The target is an ABM domain-containing protein from the Terrabacteria group.

Target sequence: MNKDKKMTHTSMAYFSCKEGMGEVLLPAVLEGLTETRAFEGNLSIHTFVDQDNSDRIILWEQWATRENYEAYLHWRVETGMIEGLTPFLTEPPQFTHLEPKD

Starting minibinder sequence: SEEERKEALRRIQMELIAQYDEVIDELEAARAELEEAFASESSEEVEEEIEYLRGREDYFKRQIRKLRKKLKVVFYLLSQ

Predicted starting complex, target first:
């Protein structure tokens, strides 16, 4: 009888960097994860780079609730981090909200 | 001051990004010219043009590598 108590929120952030900029941004992305992991509701975050394209950085994240994640994203926008990344990207970052199927 | 140091670093970062964008534009232009040359019928003149354009491509690639190294340093300094 536990239908909703174990639901966590899974998300992915996807950064498409300008040619050659993935290796420039990656250290800054990793450094920023300290604040992410400390943010209310963060359960985990892992960083990946596409093996066939080092300019594609992917964050795979678990949060206690979707509201926690959205508050985190709002905070990153307000503090200017998203705007600061924009000059290094070919398109805006993509954020997805994922429904688990298993 | 710490504020003045970060402001100066951000100005340097923006200047480097502007240079990076310009070199990327030049590299793309050279690649487009190469594509046109490869589509042309072969001749001594076309082969000489291809050699020239490849030299330009290599030059811009080297400039990009130098700019990336500088950008890595500036990012590190801003994270302190």

Nothing here is measured in an assay; all structures and effects on binding are model predictions.

## Variant 1: F75L

F75L is predicted to be strongly affinity-enhancing. On the binder's second helix, F75 rests against target V24, A28 and F88. Leucine keeps V24 and F88 and trades A28 for L25, suggesting that a smaller, branched side chain fits this hydrophobic patch better than a flat ring. This variant becomes the template, the best design so far, on which further swaps are made.

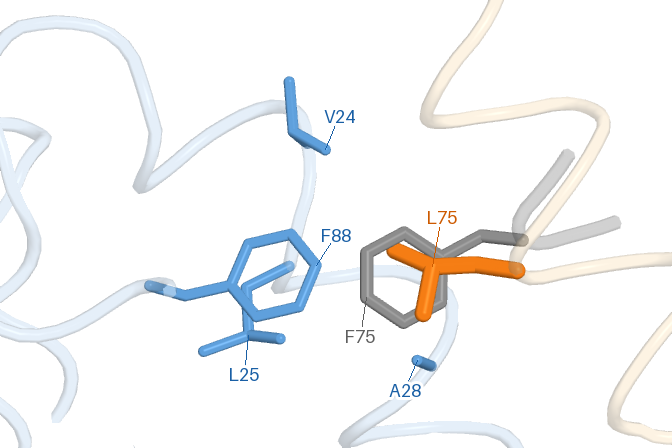
F75L beside target V24, L25, A28 and F88, with the old side chain in gray, the new one in orange and target residues in blue. Dashes in these pictures mark polar contacts in a single prediction; the text goes by what most predictions agree on, which may be fewer bonds.

## Variant 2: K72Y

With K72Y, predicted target engagement is reduced relative to the template. K72, on the second helix, lies along target E23 and V24 and forms a salt bridge with E23. Tyrosine exchanges these contacts for target P27, and binder R68 also stops packing against E23. The ring seems a poor replacement for a slender, flexible chain.

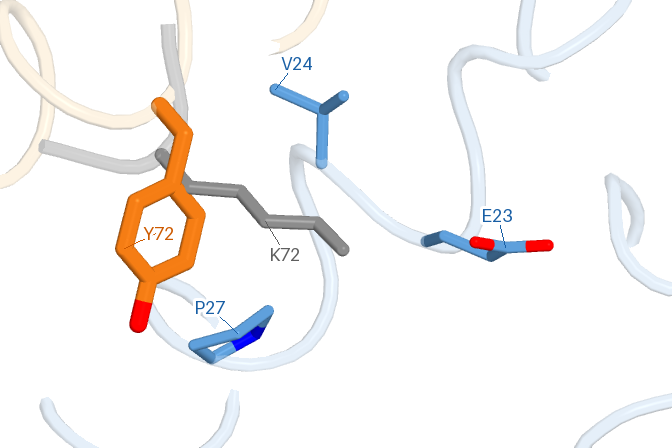
K72Y with target E23, V24 and P27.

## Variant 3: K72E

K72E is expected to weaken binding greatly. The variant cannot be placed reliably on the target, so its contacts are unknown. Repulsion is a plausible cause, since the swap puts a negative charge where lysine pairs with the acidic target E23.

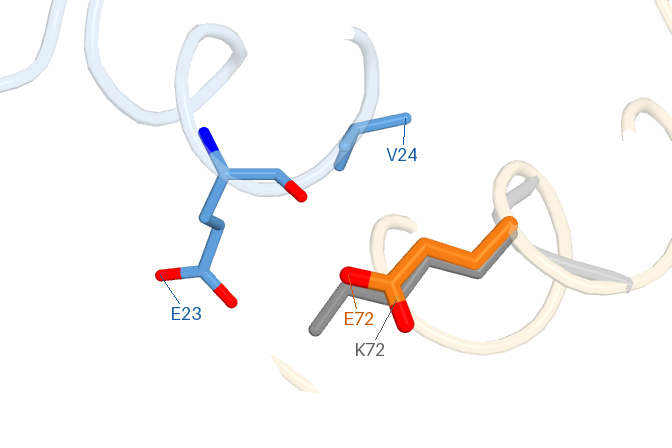
K72E laid onto the template's pose, near target E23 and V24.

## Variant 4: K72V

The prediction classes K72V as affinity-reducing. Valine preserves the hydrophobic contact with target V24 but loses both the packing and the salt bridge with E23. It is probably too short to span both residues, and its branching near the backbone is generally unfavorable in a helix.

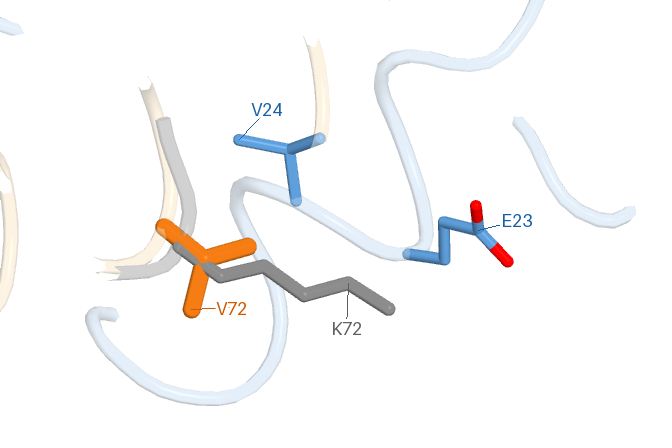
K72V beside target E23 and V24.

## Variant 5: E2D

Modelled engagement with E2D is comparable to the template's. Position 2 sits at the start of the binder's first helix, where neither glutamate nor the shorter aspartate makes lasting contact with the target. The charge is unchanged too, and the template keeps E2.

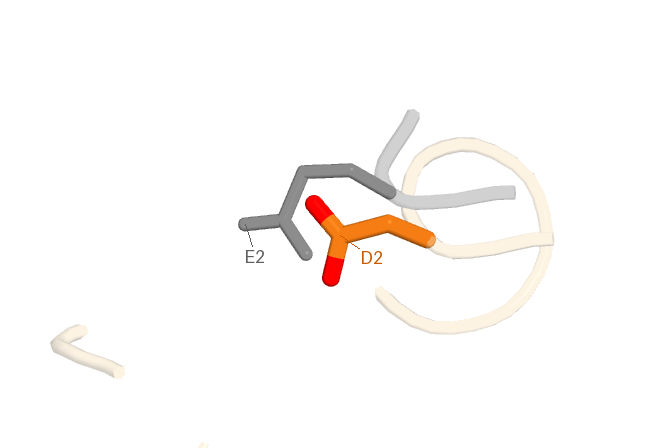
E2D, with no target residue close enough to be drawn.

## Variant 6: S79N

S79N has no appreciable effect on predicted binding. Near the end of the second helix, serine only grazes target E31, while asparagine brushes target A28 as well. Such glancing contacts from a small polar residue appear to contribute little, and the swap is not kept.

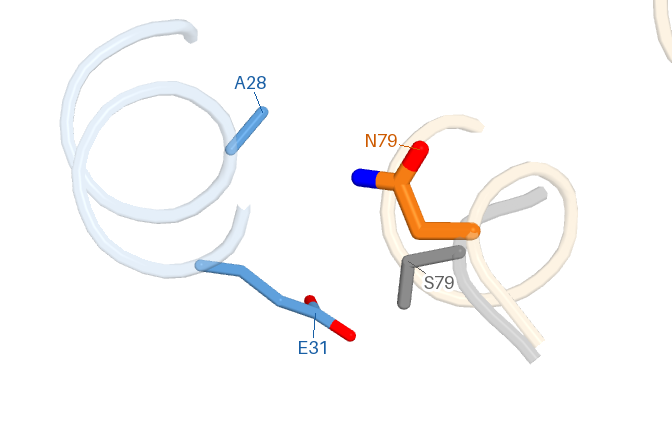
S79N near target A28 and E31.

## Variant 7: K72N

K72N is computed to be strongly affinity-reducing. Asparagine hardly reaches target E23 and V24, forfeiting lysine's packing and salt bridge, and binder L75 loses contact with target L25. A short polar side chain apparently cannot supply even the hydrophobic contact that valine retains. K72 stays.

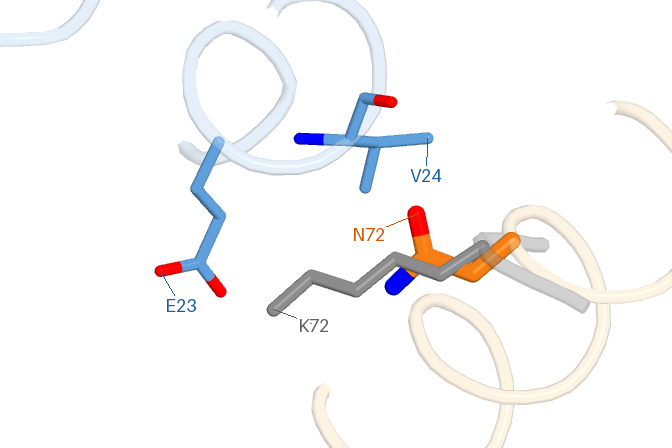
K72N with target E23 and V24.

## Variant 8: I24L

I24L improves predicted engagement relative to the template. On the first helix, isoleucine only skims target E19, whereas leucine settles against it. Moving the branch point outward probably helps the side chain meet the nonpolar stem of this loop glutamate. Binder L75 loses its contact with target L25, so that contact seems dispensable. The template now carries F75L+I24L.

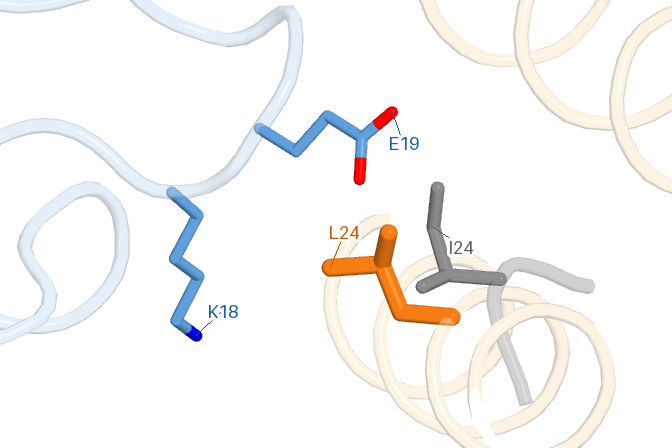
I24L beside target K18 and E19.

## Variant 9: R68K

R68K is predicted to weaken binding. From the second helix, R68 lies across target G20, E23 and V24 and forms a salt bridge with E23. Lysine retains the packing and the positive charge, but here it misses the bridge, which likely accounts for the loss. The template keeps arginine, whose longer side chain and broader charged tip offer more ways to meet a carboxylate.

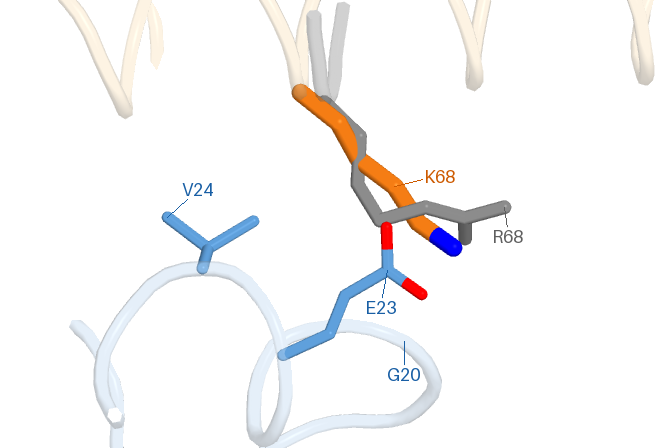
R68K with target G20, E23 and V24.

## Variant 10: L75W

L75W falls in the affinity-reducing class by prediction. Leucine sits against target V24 and F88; tryptophan keeps F88 but shifts from V24 to A28. Like the starting phenylalanine, it may be too bulky to seat well here, however hydrophobic it is. L75 remains.

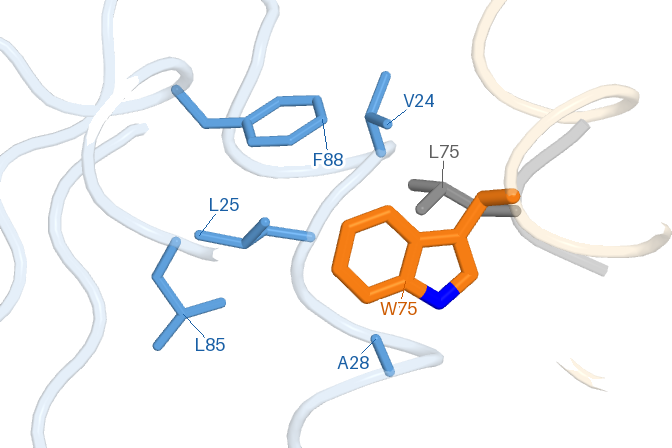
L75W among target V24, L25, A28, L85 and F88.

## Variant 11: D25E

D25E leaves computed engagement on a par with the template. Although position 25 directly follows binder L24 on the first helix, neither acidic residue holds a contact with the target. The extra length seems to have nothing to act on, and the swap is set aside.

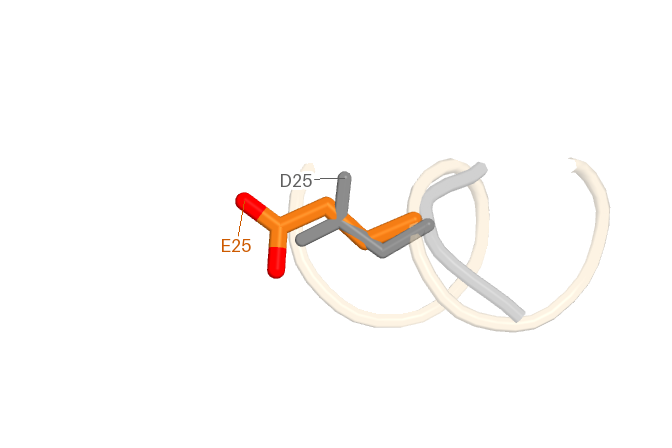
D25E, with no target residue near enough to show.

## Variant 12: R31D+L75W

R31D+L75W sharply weakens predicted binding. R31, on the binder's first helix, forms a salt bridge with target E19, while aspartate has no stable partner. W75 gives up target V24 and lies against A28, L85 and F88. The pair fares worse than L75W alone, which suggests an added cost from breaking the bridge.

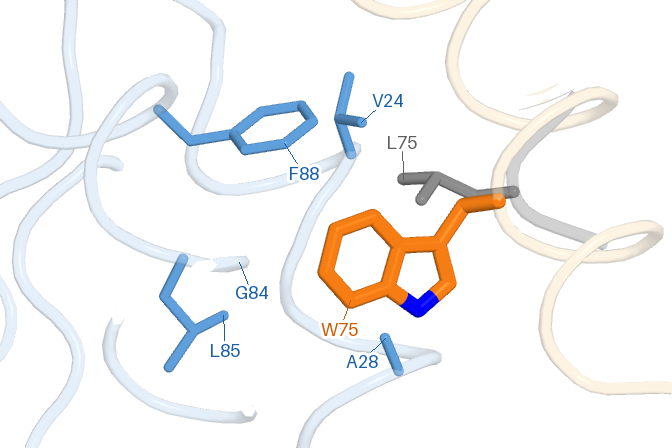
The L75W swap of this pair, with target V24, A28, G84, L85 and F88.

## Variant 13: R31Y+L75W

R31Y+L75W is modelled as strongly affinity-reducing. Tyrosine also loses the bridge to target E19 and finds no lasting substitute, while W75 spreads over target L25, A28, L85 and F88. Since neutral and acidic replacements fare similarly, losing arginine probably matters more than reversing its charge, though neither swap at binder position 31 is tested alone. Neither pair is kept.

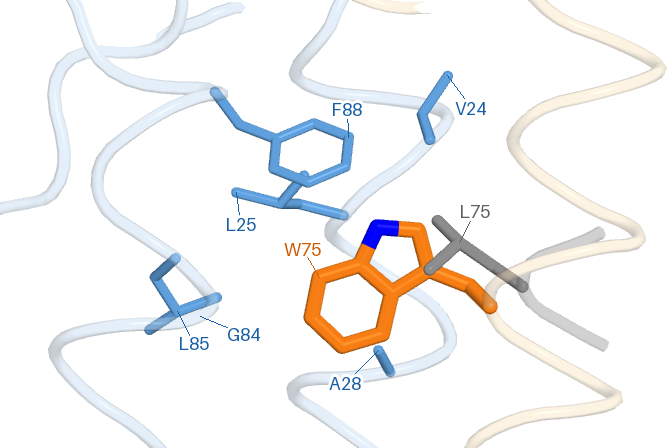
The L75W swap of this pair, with target V24, L25, A28, G84, L85 and F88.

## Variant 14: E28W+L75F

With E28W+L75F, expected engagement falls below the template's. Binder E28, on the first helix, sits near the like-charged target E19; tryptophan removes that charge but makes only glancing contact. F75 meets target A28 and F88 without leucine's hold on V24. Undoing the favorable F75L swap could explain the decline, so the effect of E28W itself remains unresolved.

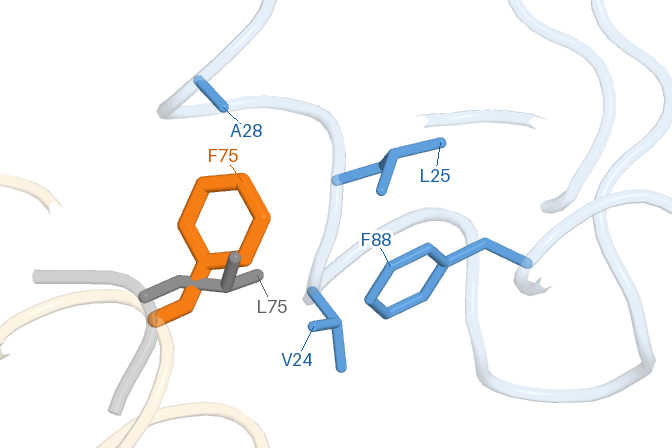
The L75F swap of this pair, with target V24, L25, A28 and F88.

## Variant 15: Q13L+I64M

Q13L+I64M is predicted to improve binding. On the first helix, Q13 packs against target F88, which leucine only brushes. On the second, I64 has no persistent target contact, while methionine just reaches target E19. These light contacts do not explain the gain, and neither swap can be credited separately. Both join F75L and I24L in the template.

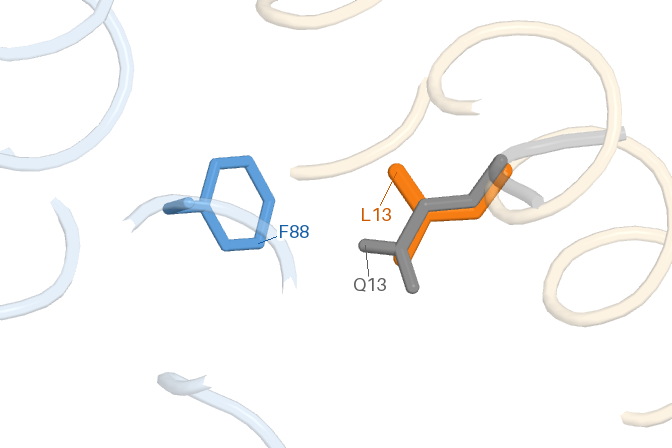
The Q13L swap of this pair, beside target F88.

## Variant 16: Y20W

The prediction for Y20W is strongly affinity-reducing. Y20, on the first helix, hydrogen-bonds to the backbone of target E19 and rests on M21. Tryptophan keeps both interactions and adds target G20, which binder R68 no longer contacts. Binder L13, L24 and L71 also gain packing against target F88, E19 and V24, respectively.

The larger ring may crowd the target loop, but the contacts give no clear reason for so large a loss. More contact need not mean a better fit, and Y20 stays.

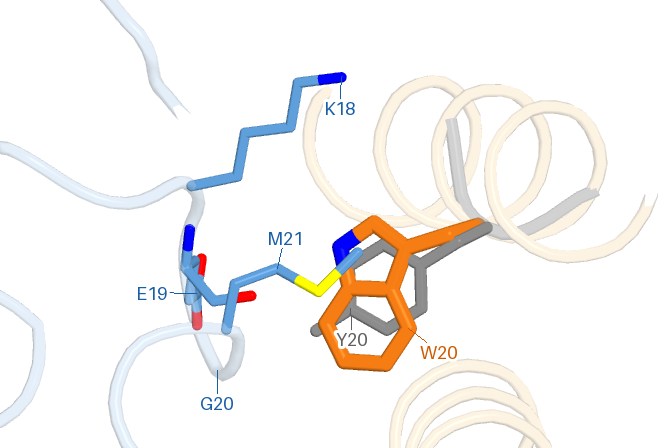
Y20W with target K18, E19, G20 and M21.

## Variant 17: K72Q

Predicted engagement with K72Q is about level with the template. Glutamine holds on to target V24 but loses the packing and salt bridge with E23, so that bridge appears dispensable in this template. Valine keeps the same contact in variant 4 yet fares worse. Glutamine's length and compatibility with helices may explain the difference, as may the changes to the template since then. K72 is retained.

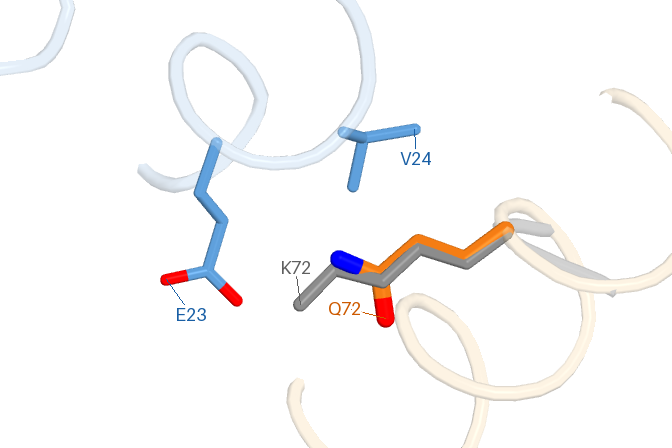
K72Q beside target E23 and V24.

## Variant 18: R68K

On the current template, R68K has essentially no effect on computed binding. Lysine keeps arginine's packing against target G20, E23 and V24, and this time it also keeps the salt bridge with E23. Binder L24 gains packing against target E19. The contrast with variant 9 suggests that lysine serves when its surroundings let it complete the charge pair. The template is unchanged.

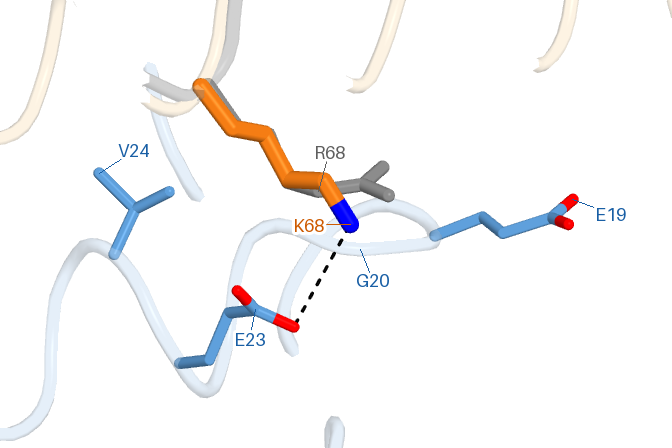
R68K with target E19, G20, E23 and V24.

## The final design

The best design overall is variant 15, which carries Q13L+I24L+I64M+F75L. It is predicted to bind far better than the starting design, and its interface is modelled with confidence.

Final sequence: SEEERKEALRRILMELIAQYDEVLDELEAARAELEEAFASESSEEVEEEIEYLRGREDYFKRQMRKLRKKLKVVLYLLSQ

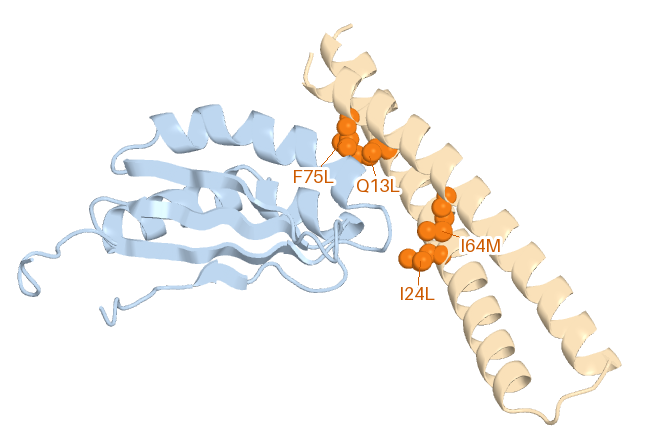
The whole final complex, with the target in pale blue, the binder in pale orange and the side chains that differ from the start as orange spheres.

## What this target wants from a binder

At the hydrophobic patch around target V24 and F88, the predictions favor leucine at binder position 75. Binder M14 and I17 extend the packing to target P87, I17 also meets F88, and binder L71 covers target M21, although these positions are not varied.

Along the target loop from K18 to M21, they favor tyrosine at binder position 20, leucine at 24 and probably arginine at 31 to pair with target E19. Binder D21 adds an untested salt bridge to target K18. Binder L13 and M64 are favored as a pair, despite their faint contacts.

Facing target E23 and V24, long and flexible side chains do best. Binder position 68 calls for a positive charge that reaches E23, which arginine supplies more consistently than lysine. Position 72 suits lysine, with glutamine tolerated in the final template.

The predictions argue against phenylalanine or tryptophan at binder position 75, tryptophan at 20, and short, aromatic or acidic side chains at 72. Conservative swaps at 2, 25 and 79, which have little or no contact with the target, offer no expected gain.